The target is a DUF2321 domain-containing protein from a Planctomycetota bacterium.

Target sequence: MAEYDVAQICPNRHVANDMHIDFPEFNKDFCEKCGEKTITQCPSCEKPIRGRLRESMSLSKFEPPAFCRFCGKVFPWTERKIIAAFELARLSQFAPKNSYF

Starting minibinder sequence: NNEYDPEAIDALKKELETAMIEVQRLIDEARAKGKLKKASKLGATFRRHKRNLIATIKAGKASKTVLRTFLGMFQELITLLKQ

Here is the predicted structure of the unmutated complex.
């Protein structure tokens, strides 16, 4: 059994289930908050998205990772955040010089 | 009496974390002292209560009353493990 569970997250960074393997009854194929399809694997390399540490006693909120620990590419919710930040800067005339995409 | 007061819920969750850490420590101690039946029996009970607590939180049903009930169950395990 792997040390970490698998996280199920929508592209808008809403966590459907941080324990996708151990608590499958709480899995949601679609986000209850925004309706988008959830993912459990990195879209670039298909490795599992790291979930909660299985033996943890912590009851704190799970925080989605920003990028894949295996391939280093940003996850969709990080990509969307960066795109939104560039669009806001463009509208305010303080556009950044670089894009992560 | 607000059963979902966020500050009270956070405080109870911290108490639960502390209690669960102590339960696990006492289970490990009992096993190291050769009390294998006690460690196995109370360990299984602990894992069942922890799983039910996590499921209750995920279901959105973790009111103050419910969390205090779980806290009492972990405190009872601590008492049993110290006997």
């Amino acid at each position: 059994m792997a040390e970490y569970d698998v996280a199920q997250i929508c592209p808008n960074r809403h966590v459907a289930n941080d324990m996708h393997i151990d608590f499958p009854e709480f899995n949601k194929d679609f986000c209850e908050k925004c309706g988008e399809k959830t993912i459990t694997q990195c879209p670039s390399c298909e490795k599992p998205i790291r979930g909660r540490l299985r033996e943890s006693m912590s009851l704190s909120k799970f925080e989605p990772p920003a990028f894949c620990r295996f391939c280093g590419k940003v996850f969709p919710w990080t990509e969307r955040k960066i795109i939104a930040a560039f669009e806001l800067a463009r509208l305010s005339q303080f556009a950044p010089k670089n894009s992560y995409f | 009496n607000n059963e979902y007061d966020p500050e009270a819920i956070d405080a109870l969750k911290k108490e639960l974390e502390t209690a669960m850490i102590e339960v696990q420590r006492l289970i490990d101690e009992a096993r190291a002292k050769g009390k294998l039946k006690k460690a196995s029996k109370l360990g299984a009970t602990f894992r069942r209560h922890k799983r039910n607590l996590i499921a209750t939180i995920k279901a959105g049903k973790a009111s103050k009353t419910v969390l205090r009930t779980f806290l009492g169950m972990f405190q009872e395990l601590i008492t049993l493990l110290k006997q």

All structures and outcomes are computed rather than measured, with each swap judged by how a structure prediction model scores the interface.

## Variant 1: position 46

Swapping phenylalanine 46 to tryptophan, in the binder's second helix, is expected to reduce affinity. Either ring rests against target Met57, but with tryptophan the binder shifts and its Lys50 no longer touches that methionine. The larger ring may need more room than the original arrangement allows. The starting design remains the template, the best design so far, on which each variant is built.

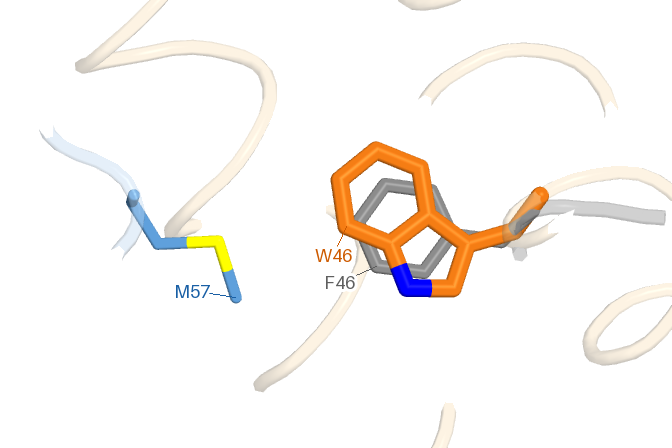
Phenylalanine 46 to tryptophan beside target Met57, with the old side chain gray, the new one orange and the target blue. The close-ups each come from a single predicted structure, whose polar contacts are dashed; the text follows the consensus of the predictions, so the two can differ.

## Variant 2: position 58

Changing lysine 58 to arginine in the second helix gives a far poorer predicted binder. The lysine hydrogen-bonds to target Asn17, forms a salt bridge with Asp18 and lies against Met19, Phe23 and Phe26. With arginine, the binder cannot be placed reliably. Since the charge is preserved, the site may suit lysine's compact amino group better than a broad guanidinium group.

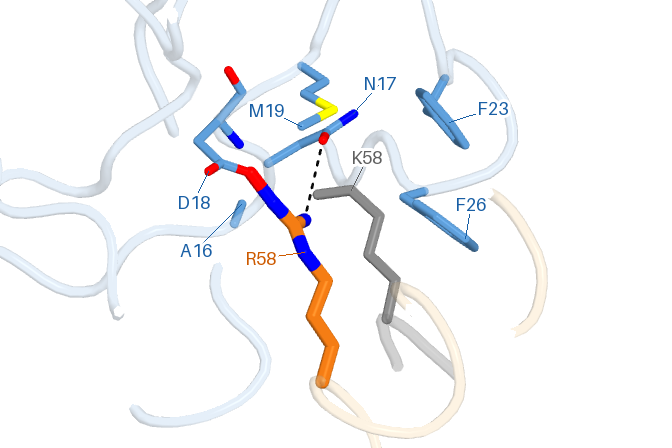
Lysine 58 to arginine among target Asn17, Asp18, Met19, Phe23 and Phe26.

## Variant 3: positions 50 and 58

With lysine 50 to threonine and lysine 58 to leucine, both in the second helix, predicted affinity decreases sharply. The template's Lys50 hydrogen-bonds to the backbone of target Ser56 and touches Met57. Threonine is probably too short to do the same, and leucine cannot reproduce the polar bonds of Lys58. No dependable pose emerges, and neither swap can be blamed alone.

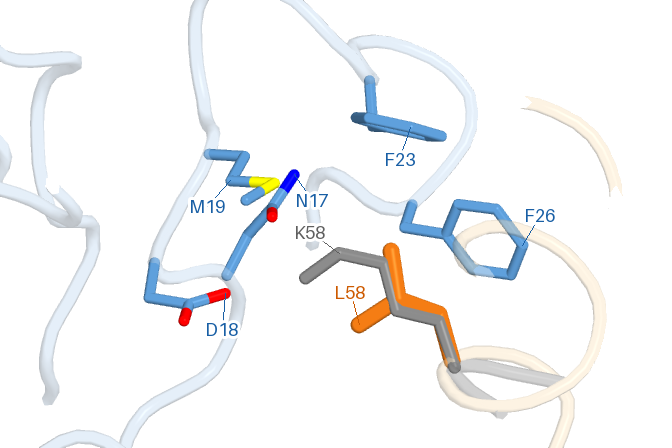
Lysine 58 to leucine, overlaid on the template's pose, near target Asn17, Asp18, Met19, Phe23 and Phe26.

## Variant 4: position 35

Swapping lysine 35 to glutamate, in a binder loop, is expected to enhance affinity. Neither residue makes lasting contact with the target, so the contacts do not explain the gain, although reversing a charge could act at a distance. This variant becomes the template.

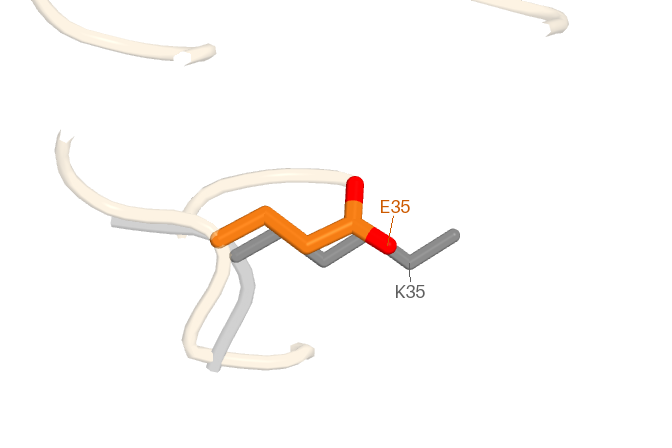
Lysine 35 to glutamate, with no target residue near enough to draw.

## Variant 5: positions 46 and 53

The variant combining phenylalanine 46 to isoleucine with leucine 53 to lysine is predicted to bind much worse. In the template, these second-helix residues meet target Met57 and Leu59, respectively, whereas the variant's placement is uncertain. Losing the aromatic ring, putting a charge beside a nonpolar leucine, or both could be responsible.

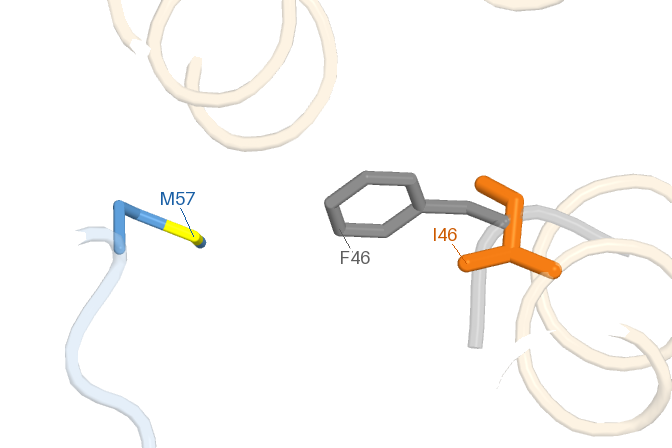
Phenylalanine 46 to isoleucine, superimposed on the template's pose, beside target Met57.

## Variant 6: position 57

Changing isoleucine 57 to tyrosine in the second helix makes the design far inferior by the score. The isoleucine is one of several binder residues gathered around target Leu59, and with tyrosine no trustworthy complex is predicted. A long, rigid ring with a polar tip may fit poorly into this cluster.

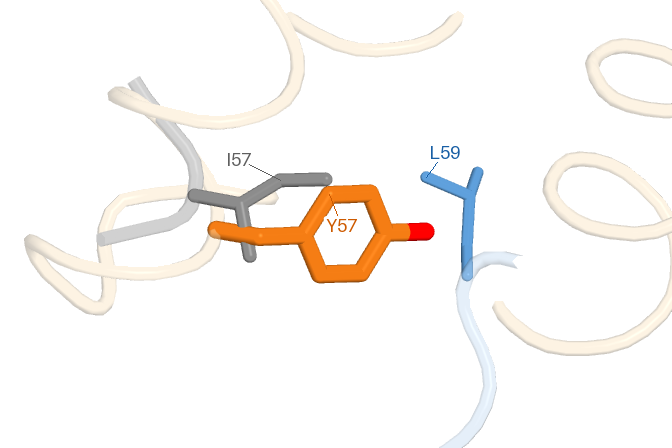
Isoleucine 57 to tyrosine next to target Leu59.

## Variant 7: positions 9 and 24

When isoleucine 9 to valine is paired with glutamine 24 to methionine, both in the first helix, predicted affinity increases. Position 9 has no persistent target contact before or after, while both residues at position 24 lie against target Met57. A flexible, nonpolar methionine plausibly suits that partner better than a polar amide, but the two effects are not separated. Both swaps join Glu35 in the template.

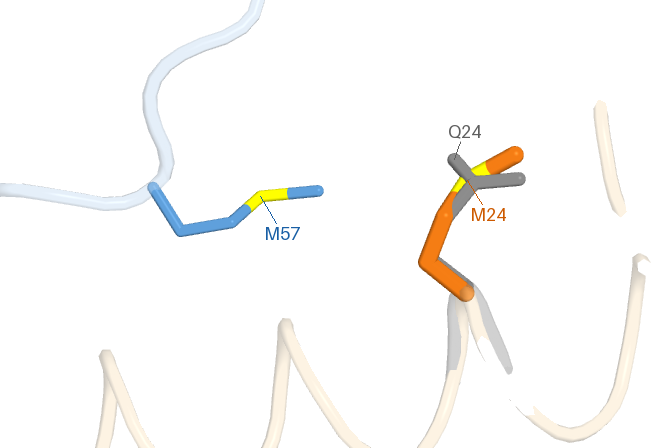
Glutamine 24 to methionine beside target Met57.

## Variant 8: position 21

Swapping isoleucine 21 to leucine in the first helix yields a poorer predicted binder. Both isomers touch target Met57, so the contacts offer no clear cause. Moving the side chain's branch point may subtly worsen the fit, even though size and hydrophobicity are much the same.

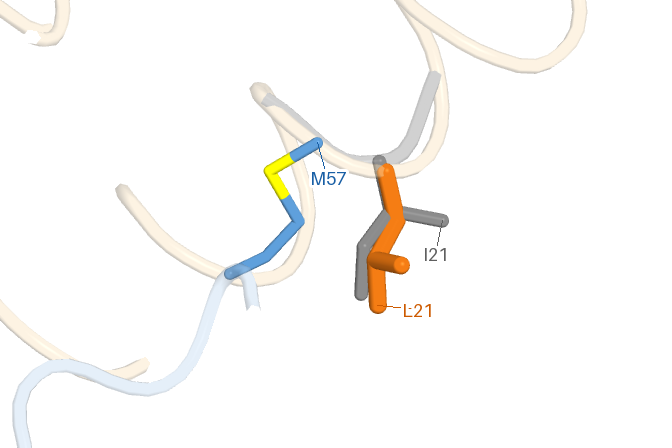
Isoleucine 21 to leucine alongside target Met57.

## Variant 9: positions 50 and 51

Together, lysine 50 to tyrosine and arginine 51 to histidine in the second helix are expected to reduce affinity greatly. Tyr50 still touches target Met57 but lacks the hydrogen bond to the Ser56 backbone. His51 stays against target Phe23 but gives up arginine's hydrogen bond to the Asp22 backbone and its salt bridge with Glu25. Binder Leu53 also parts from target Leu59. The rings apparently cannot make up for these losses, though each swap's share is unknown.

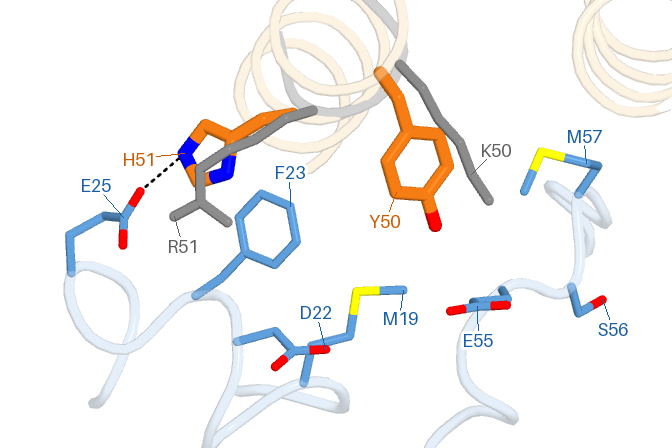
Lysine 50 to tyrosine and arginine 51 to histidine, near target Asp22, Phe23, Glu25, Ser56 and Met57.

## Variant 10: positions 46 and 54

A variant carrying phenylalanine 46 to alanine and isoleucine 54 to methionine is predicted to bind worse. Alanine no longer reaches target Met57. Further along the second helix, Ile54 touches both Met19 and Phe23 of the target, whereas methionine keeps only Phe23. Each swap thins the nonpolar packing, and either could account for the decline.

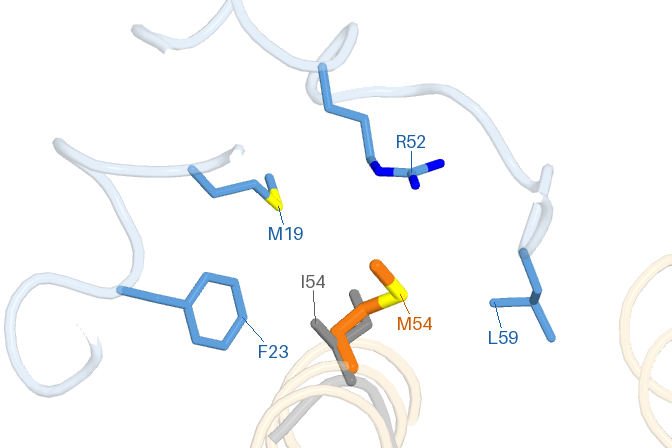
Isoleucine 54 to methionine with target Met19, Phe23, Arg52 and Leu59.

## Variant 11: position 10

Changing aspartate 10 to glutamate in the first helix produces a design that is superior by the score. Neither side chain engages the target consistently, so the contacts give no explanation. Glutamate is generally more favorable within a helix, which might help indirectly. Glu10 is carried into the template.

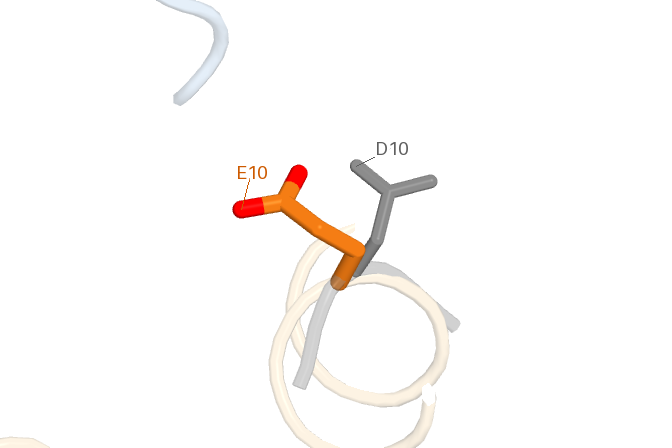
Aspartate 10 to glutamate, with no target residue within drawing range.

## Variant 12: position 20

With methionine 20 to lysine in the first helix, predicted affinity decreases steeply. The methionine spans target Met57 and Leu59. Lysine holds on to neither, and the binder adopts a different pose. The likely reason is the cost of burying a charge between two hydrophobic side chains.

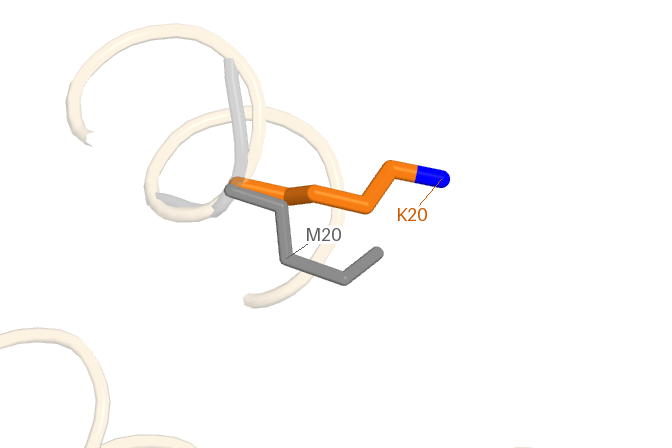
Methionine 20 to lysine, with the template overlaid on the new pose and no target residue close enough to show.

## Variant 13: positions 17 and 46

Combining glutamate 17 to lysine with phenylalanine 46 to leucine gives a much poorer predicted binder. From the first helix, Glu17 lies against target Ser58 and Leu59 and hydrogen-bonds to the Leu59 backbone, while Phe46 meets target Met57. The variant sits differently, and neither new residue keeps a stable contact. Lysine cannot replace glutamate as a hydrogen-bond acceptor, which may matter, but the missing ring could also contribute.

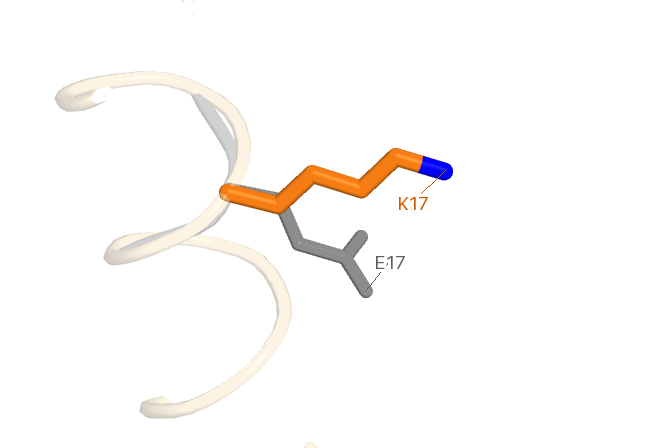
Glutamate 17 to lysine, with the template superimposed on the new pose and no target residue near enough to appear.

## Variant 14: positions 50 and 51

The pairing of lysine 50 to arginine with arginine 51 to leucine is inferior by the score. Arg50 retains the contacts with target Ser56 and Met57 and adds a hydrogen bond to the backbone of target Arg54. Leu51 still touches target Phe23 but cannot bond to Asp22 or Glu25, and binder Ala55 loses touch with target Phe26. These losses seem to outweigh the added bond.

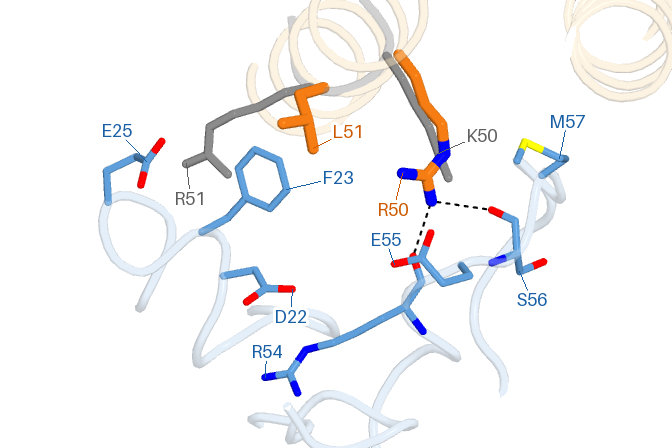
Lysine 50 to arginine and arginine 51 to leucine, near target Asp22, Phe23, Glu25, Arg54, Ser56 and Met57.

## Variant 15: position 20

Swapping methionine 20 to alanine is expected to reduce affinity markedly. Alanine still touches target Met57 but not Leu59, which also loses its contact with binder Leu16. Taken with the lysine variant, this suggests that position 20 needs both reach and nonpolar character.

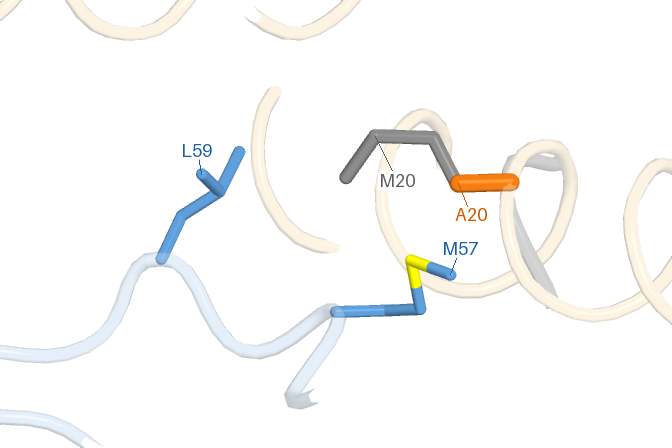
Methionine 20 to alanine beside target Met57 and Leu59.

## Variant 16: position 50

On its own, lysine 50 to arginine leaves predicted affinity essentially unchanged, and the template keeps its lysine. Arginine preserves the contacts with target Ser56 and Met57 and again bonds to the Arg54 backbone, without evident benefit. The decline in variant 14 therefore points to arginine 51 to leucine.

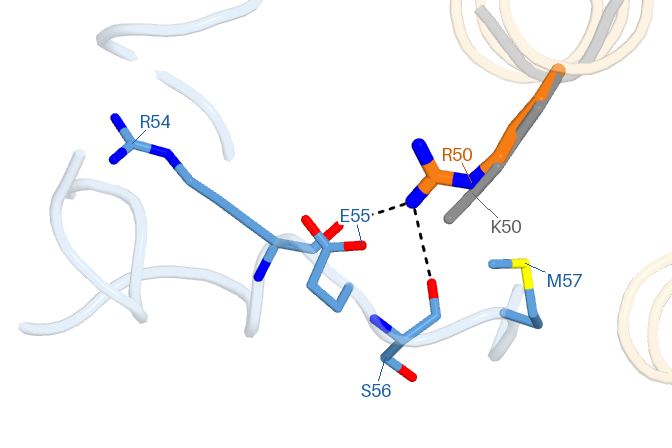
Lysine 50 to arginine with target Arg54, Glu55, Ser56 and Met57.

## The resulting design

The best design carries isoleucine 9 to valine, aspartate 10 to glutamate, glutamine 24 to methionine and lysine 35 to glutamate. It is predicted to bind far better than the starting design, and its interface is modelled with confidence.

Final sequence: NNEYDPEAVEALKKELETAMIEVMRLIDEARAKGELKKASKLGATFRRHKRNLIATIKAGKASKTVLRTFLGMFQELITLLKQ

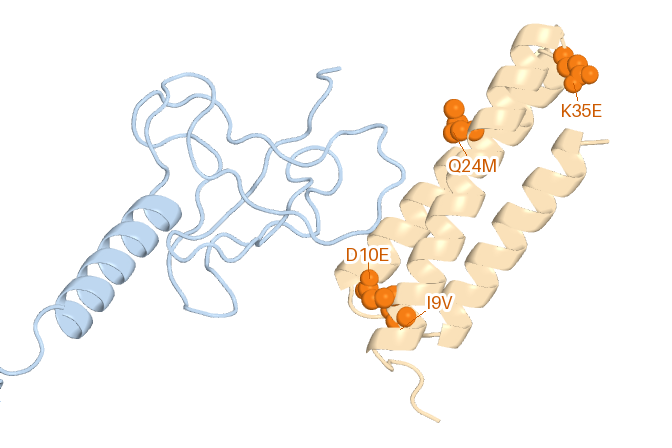
The final complex, with the target pale blue, the binder pale orange and the side chains that differ from the start as orange spheres.

## What the target favors

The predictions favor a binder whose two helices surround Met57 and Leu59, in a target loop, with nonpolar side chains. Binder Met20 bridges the pair; Ile21, Met24 and Phe46 cover the methionine; and Leu16, Leu53 and Ile57 gather around the leucine. Binder Ile54, Ala55 and Ala59 extend this surface over target Met19, Phe23 and Phe26.

The favored polar residues are lysine at binder position 58 for target Asn17 and Asp18, arginine at 51 for Asp22 and Glu25, and lysine or arginine at 50 for the Ser56 backbone. Glutamate at 17 probably helps through the Leu59 backbone, although it is never changed alone.

The predictions argue against a charged or very short residue at binder position 20 and against bulkier side chains at 46 or 57. Even conservative swaps fare poorly at 21 and 58. They favor preserving the existing contacts, placing glutamate outside the interface at 10 and 35, and using methionine at 24 together with valine at 9.